Client: A tryptophan sits in the middle of the site I am asking about, on a DUF4248 domain-containing protein from Bacteroidaceae.

The target sequence is: MKELIEEKKFEMRAYDKVELALLYCPGRSAESALKTLMRWIKQCQPLMQALGGIGYNVRRHRFLRQEVEQIVRHLGEP

The starting minibinder, of 88 residues, is: GEEELLSPEEIRERSAGLPEDGQDLFRLIHRQAAGGRPLLPDAAMRLKRAMSPEDFEDFLAALEENANERQREQLRRLREAIRRREAQ

How do they meet?

Consultant: All the structures and outcomes here are a structural model's predictions, likely but untested by experiment. That tryptophan is target Trp40, and the binder's second helix lays Asp24, Leu25 and Leu28 against it. Acidic side chains on the same helix pair with target Arg28 and Arg39. The far end of that helix and the following loop meet the target's last residues, His74 to Pro78. Each trial is compared with the parent, meaning the best design so far.

Client: What comes of giving the binder valine in place of Leu28 and tyrosine in place of Leu40?

Consultant: Predicted affinity falls sharply. In the parent, Leu28 rests against target Tyr24, Trp40 and Pro78, while Leu40, in the loop, covers target His74, Leu75 and Gly76. The variant has no reliable placement. Valine may leave a gap or tyrosine may crowd the loop, but the trial cannot separate the two.

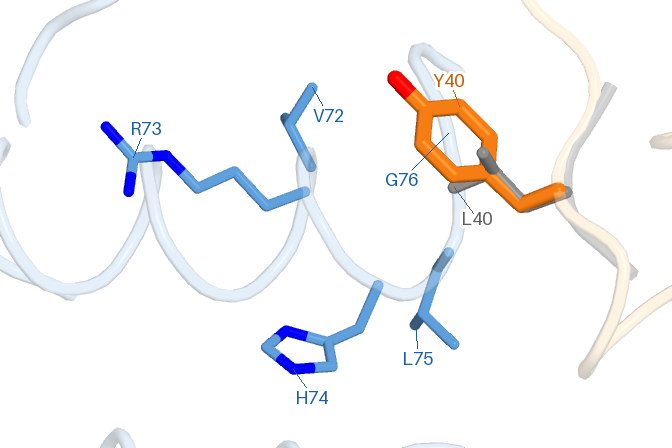
Tyrosine (orange) in place of binder Leu40 (gray), with target Val72 to Gly76 in blue. Only one of the repeated predictions is pictured each time, with dashes for its possible hydrogen bonds; the text goes by what most predictions agree on, which may be fewer bonds.

Client: And alanine in place of Arg27, with phenylalanine in place of Leu28?

Consultant: That pair ranks far worse, and its binding mode is uncertain. Binder Arg27 lies near the like charge of target Arg28, so removing it might seem harmless. The larger ring may not fit where Leu28 sits, though either mutation could contribute.

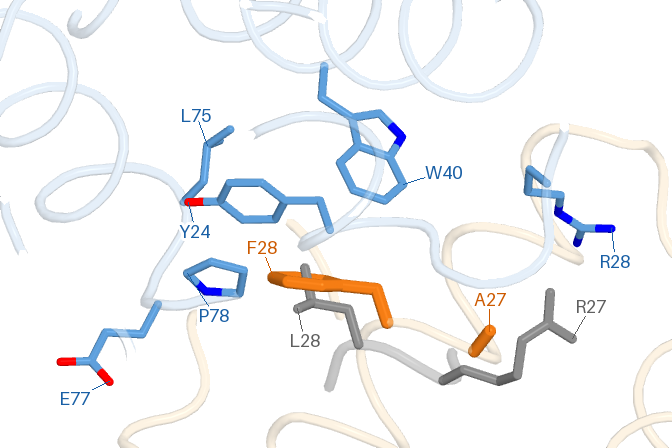
Phenylalanine in place of Leu28 and alanine in place of Arg27, with target Tyr24, Arg28, Trp40 and Pro78.

Client: What about glutamate in place of Gln23 and phenylalanine in place of Arg31?

Consultant: It scores far below the parent, with no dependable complex. Binder Gln23 only grazes target Arg28, whereas Arg31 hydrogen-bonds to the backbone of target Leu23 and Tyr24 and leans on Pro26. Phenylalanine cannot make those bonds, which is one plausible cause.

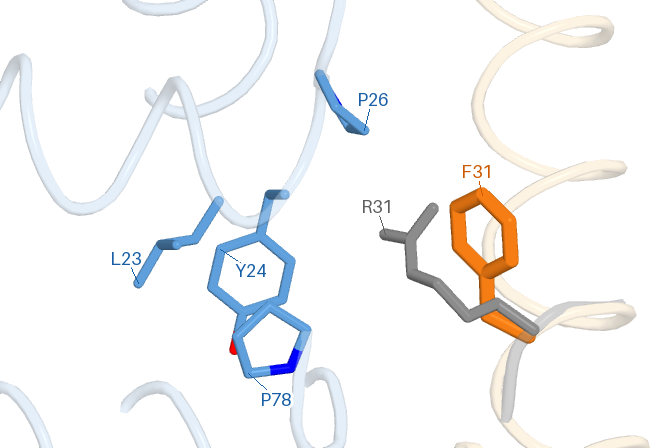
Phenylalanine in place of Arg31, overlaid on the parent's pose, with target Leu23, Tyr24 and Pro26.

Client: How does proline in place of Leu40 fare?

Consultant: Predicted binding is essentially unchanged, so the parent stays. Proline covers target His74, Leu75 and Gly76 as leucine does, and binder Asp42 gains a contact with target Cys44. The loop apparently tolerates a compact, rigid residue here.

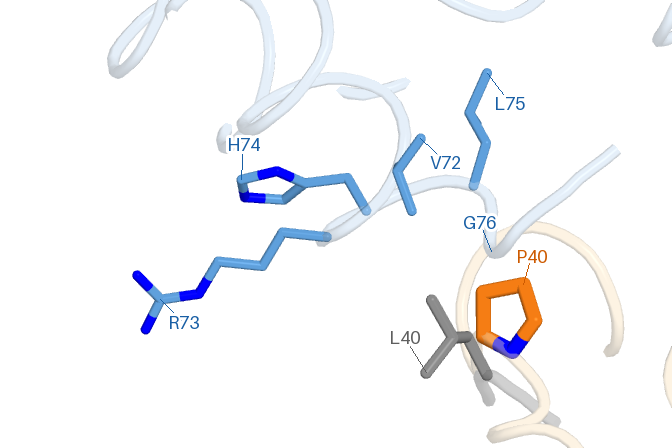
Proline in place of Leu40, beside target Val72 to Gly76.

Client: Tryptophan in place of Asp24?

Consultant: Predicted binding is greatly reduced. Binder Asp24 fits against target Cys25, Arg28 and Trp40 and forms a salt bridge with that arginine. Tryptophan removes the charge and adds much bulk, which probably explains why the variant finds no clear position.

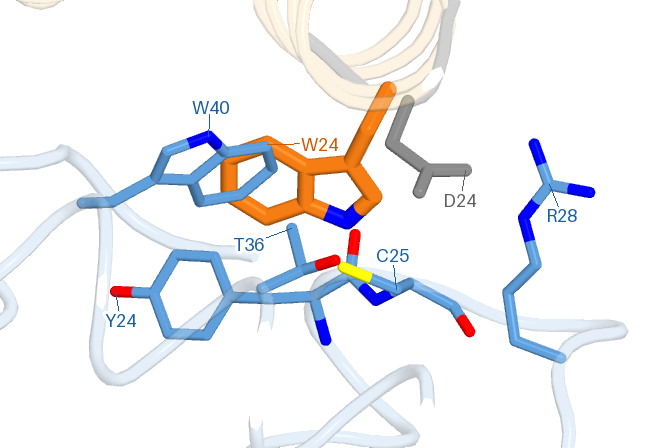
Tryptophan in place of Asp24, overlaid on the parent's pose, with target Cys25, Arg28 and Trp40.

Client: What does isoleucine in place of Gln32 do?

Consultant: It is far inferior by the score and cannot be placed with confidence. Gln32, late in the binder's second helix, hydrogen-bonds to the backbone of target Leu75 and Glu77. Isoleucine's side chain has no polar group, so it likely leaves that backbone without a partner.

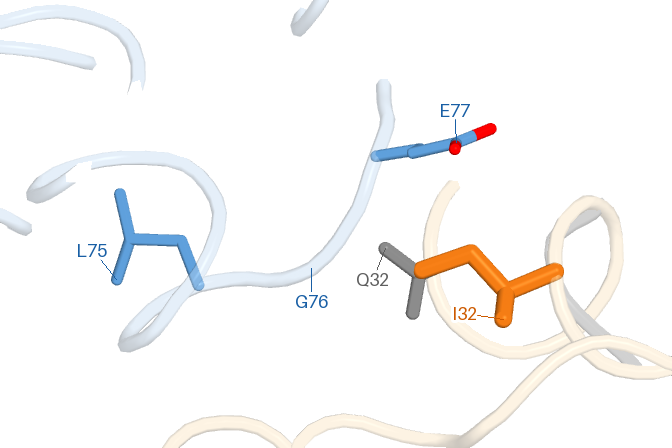
Isoleucine in place of Gln32, overlaid on the parent's pose, with target Leu75, Gly76 and Glu77.

Client: Suppose the binder has leucine in place of Arg27 and alanine in place of Arg31.

Consultant: Predicted affinity falls steeply, and no trustworthy arrangement emerges. Alanine cannot reach the target backbone at Leu23 and Tyr24 as Arg31 does. The mutation at binder position 27 may add to the cost.

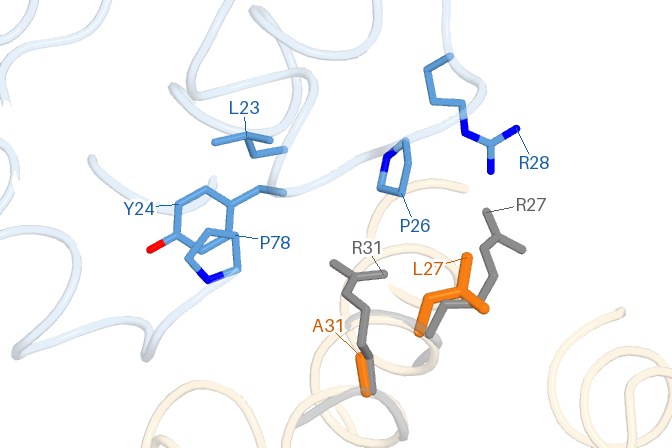
Alanine in place of Arg31 and leucine in place of Arg27, overlaid on the parent's pose, with target Leu23, Tyr24, Pro26 and Arg28.

Client: And tyrosine in place of Arg31, with glutamate in place of Arg37?

Consultant: This ranks far worse, with an unresolved pose. Binder Arg37, in the loop, forms a salt bridge with target Glu77 and bonds to the backbone of Pro78. Glutamate there would face a like charge, but Arg31 is lost too, so neither mutation can be singled out.

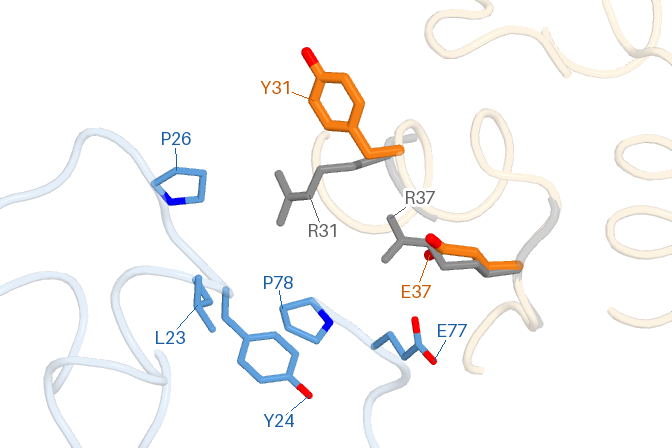
Glutamate in place of Arg37 and tyrosine in place of Arg31, overlaid on the parent's pose, with target Tyr24, Pro26, Glu77 and Pro78.

Client: What of lysine in place of Glu20 and valine in place of Gln32?

Consultant: The variant scores far below the parent and lacks a settled fit. Binder Glu20 pairs with target Arg28, which lysine would be expected to repel. Valine also gives up the hydrogen bonds of Gln32, so both ends of the helix may suffer.

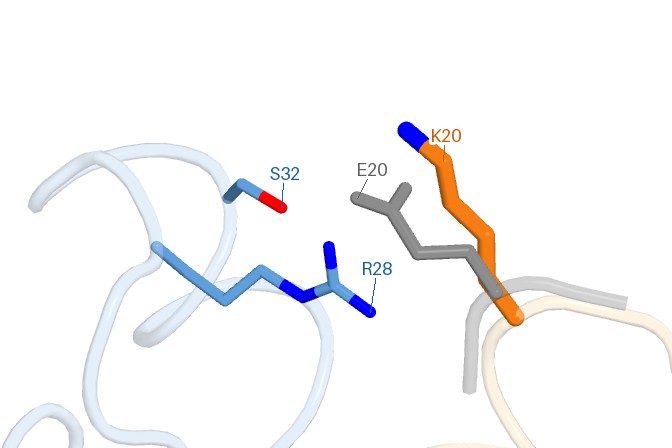
Lysine in place of Glu20, overlaid on the parent's pose, with target Arg28 and Ser32.

Client: How about alanine in place of Asp24?

Consultant: Predicted binding is much reduced, with no reliable pose. Alanine is too small to crowd anything, so bulk alone cannot explain the results at this position. Both alanine and tryptophan lack the carboxylate that pairs with target Arg28, which suggests that it matters.

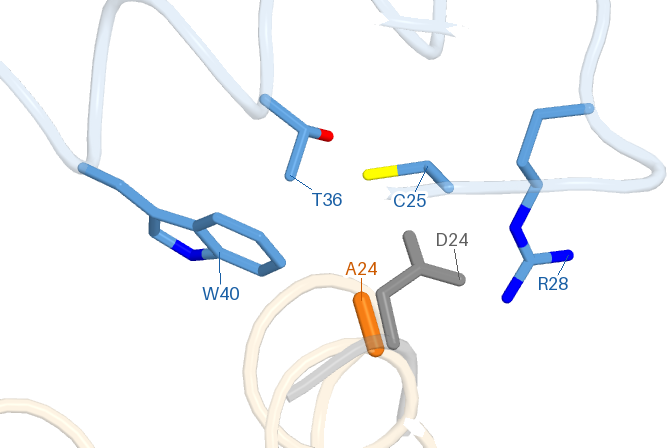
Alanine in place of Asp24, overlaid on the parent's pose, with target Cys25, Arg28 and Trp40.

Client: Valine in place of Leu25, together with proline in place of Arg27?

Consultant: They rank far worse, and the complex is ill defined. Valine may fall short of target Trp40, which binder Leu25 touches. Proline inside a helix removes a backbone hydrogen bond and may distort the whole binding face. Either could be responsible.

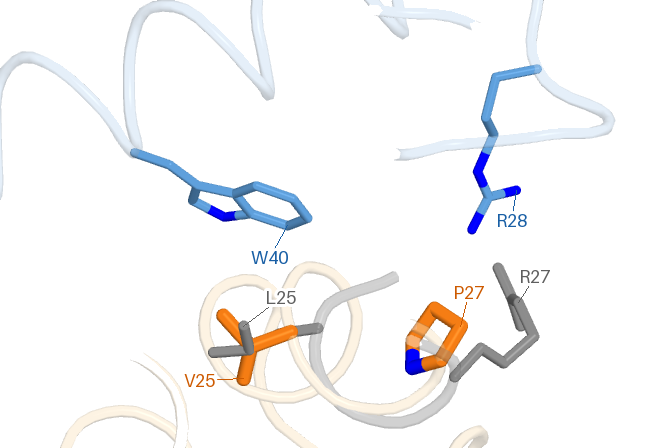
Proline in place of Arg27 and valine in place of Leu25, overlaid on the parent's pose, with target Arg28 and Trp40.

Client: What about proline in place of Glu2 and arginine in place of Gly35?

Consultant: Predicted affinity rises, and this becomes the parent. Neither old residue has a steady target contact, nor does Pro2. Arg35, at the end of the second helix, reaches the backbone of target Pro78 with a hydrogen bond, and binder Glu20 gains one to target Ser32. These bonds may help, though the trial isolates neither mutation.

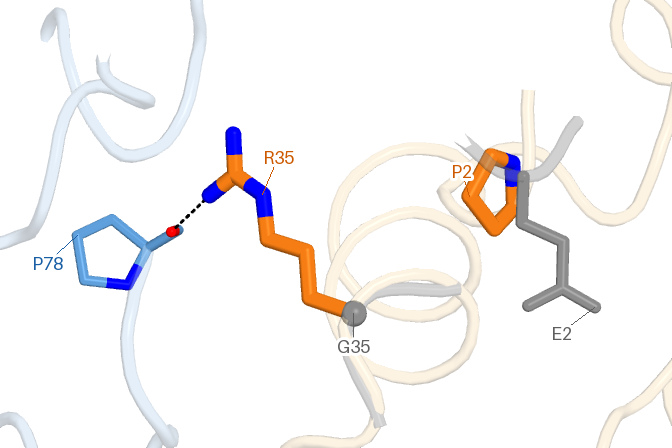
Arginine in place of Gly35 and proline in place of Glu2, with target Pro78.

Client: And glutamine in place of Glu20, with leucine in place of Asp24?

Consultant: That is far inferior to the new parent by the score, with no convincing placement. Both binder acids form salt bridges with target Arg28, and both replacements are neutral. Leaving that arginine unpaired is the likely problem, in line with the other Asp24 variants.

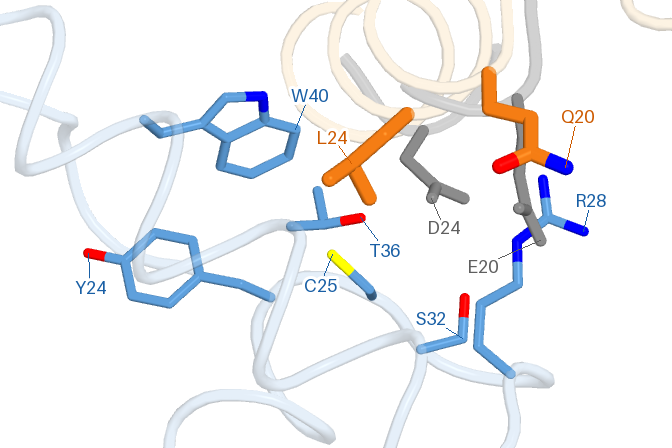
Leucine in place of Asp24 and glutamine in place of Glu20, overlaid on the parent's pose, with target Arg28, Ser32 and Trp40.

Client: What happens with glutamine in place of Arg27?

Consultant: Predicted binding is reduced. The mutation removes a positive charge near target Arg28, and glutamine just brushes target Pro26. Relieving repulsion ought to help, so the contacts do not explain this result.

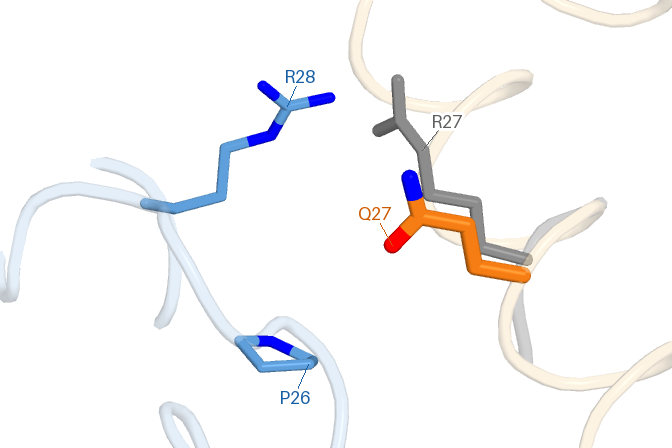
Glutamine in place of Arg27, with target Pro26 and Arg28.

Client: Phenylalanine in place of Leu40 and asparagine in place of Arg46?

Consultant: The pair scores above the parent, and both are carried forward. Phe40 keeps target His74 and Gly76 and trades Leu75 for Arg73. In the third helix, Arg46 only skims the target in the parent, and Asn46 merely grazes target Gln43. Binder Asp42 gains contact with target Cys44, while Arg31 loses its bond to target Leu23. The shifted packing may help, but the credit cannot be divided.

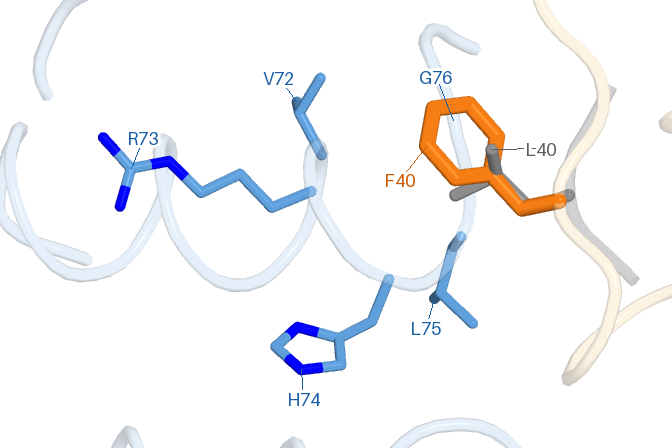
Phenylalanine in place of Leu40, beside target Val72 to Gly76.

Client: How does lysine in place of Phe40 compare?

Consultant: Predicted binding is greatly improved, making this the parent. Lysine lies along target Arg73, His74, Leu75 and Gly76. Binder Asp24 gains a hydrogen bond to target Thr36, and binder Ala43 settles against target Leu75. A long, flexible chain may follow this surface better than a ring. Its charge might also suit the end of the target helix, though no salt bridge appears.

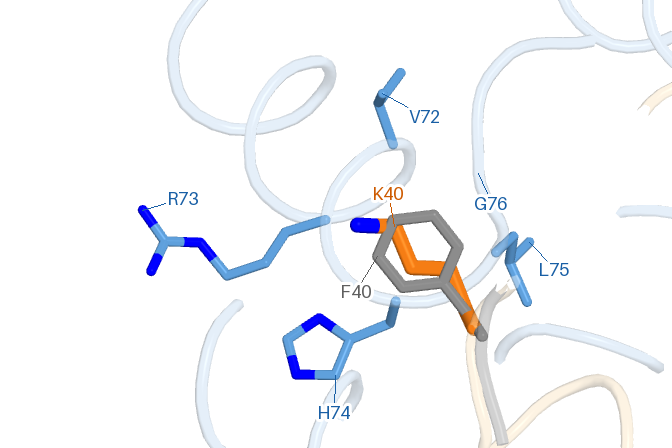
Lysine in place of Phe40, beside target Val72 to Gly76.

Client: What about glutamate in place of Pro2 and glutamate in place of Asp21?

Consultant: The variant ranks worse. Binder position 2 loses a faint touch on target Glu7. Glu21 keeps the salt bridge with target Arg39 but exchanges a backbone hydrogen bond with Trp40 for a bond to Gln43, and binder Asp24 loses its hold on target Thr36. The longer acid may nudge the helix, although its effect is not isolated.

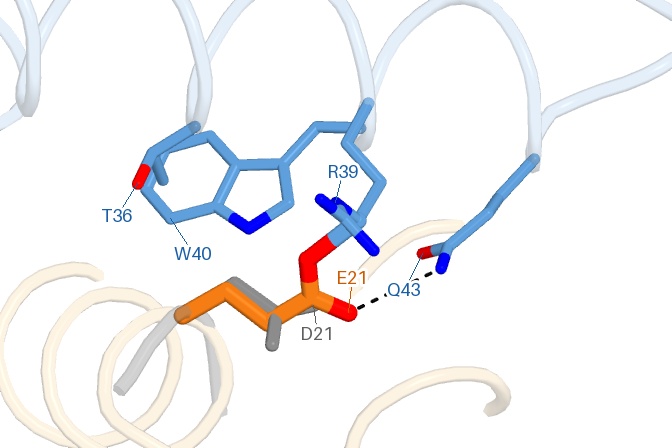
Glutamate in place of Asp21, with target Thr36, Arg39, Trp40 and Gln43.

Client: And histidine in place of Lys40?

Consultant: Predicted affinity falls a long way. Histidine still covers target His74, Leu75 and Gly76, and it bonds to the backbone of Arg73 instead of packing against that residue. So modest a change in contacts hardly explains the drop, which may reflect the loss of lysine's reach or charge.

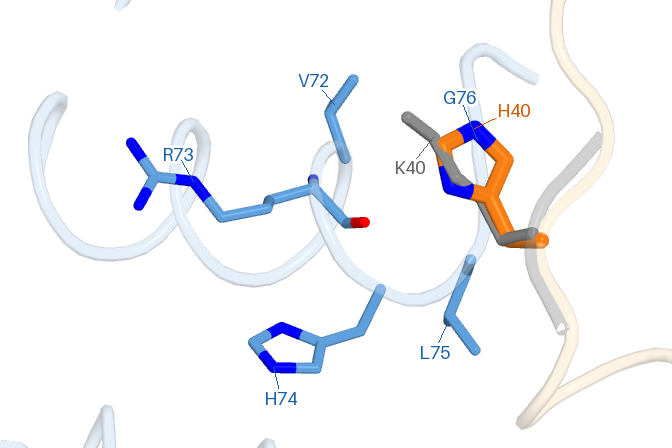
Histidine in place of Lys40, beside target Val72 to Gly76.

Client: What does glycine in place of Arg35 do?

Consultant: It scores about level with the parent, which is kept. In this parent, Arg35 makes only glancing contact with target Glu7 and Pro78, and glycine makes no steady contact. The arginine therefore seems dispensable here, whatever its role in the earlier pair.

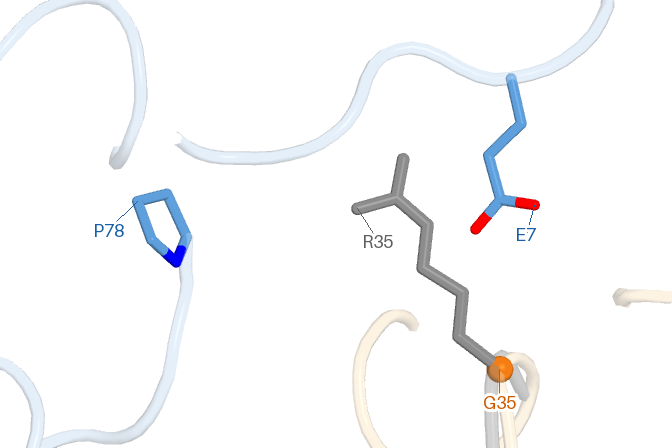
Glycine in place of Arg35, with target Glu7 and Pro78.

Client: Which design ranks best overall?

Consultant: The one with proline in place of Glu2, arginine in place of Gly35, lysine in place of Leu40 and asparagine in place of Arg46. It ranks far better than the start, and its interface is predicted with confidence.

Its sequence is: GPEELLSPEEIRERSAGLPEDGQDLFRLIHRQAARGRPLKPDAAMNLKRAMSPEDFEDFLAALEENANERQREQLRRLREAIRRREAQ

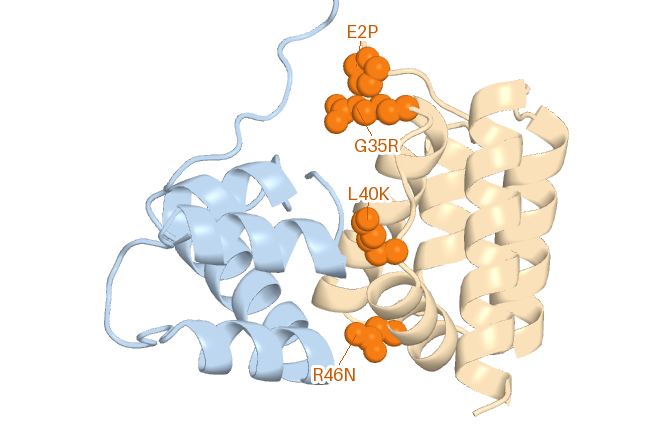
The whole final complex, with the target pale blue, the binder pale orange and the side chains that differ from the start as orange spheres.

Client: So what does this target want from a binder?

Consultant: The predictions favor a helix with acids at one end: Glu20 and Asp24 for target Arg28, and Asp21 for target Arg39. Leu25 and Leu28 then cover target Trp40, Arg31 and Gln32 hydrogen-bond to the target backbone, and Arg37 in the loop pairs with target Glu77. Single mutations support Asp24 and Gln32, while the case for the others rests on contacts and paired mutations. At binder position 40, the predictions favor lysine stretched along target Arg73 to Gly76, with Asp42 and Ala43 nearby against target Cys44 and Leu75.

They disfavor nonpolar replacements for Asp24 or Gln32, histidine or phenylalanine in place of Lys40, and glutamine in place of Arg27, despite that arginine's like-charged neighbor. Less certainly, they argue against resizing the central leucines, replacing Arg31, reversing the paired charges or putting proline inside the binding helix.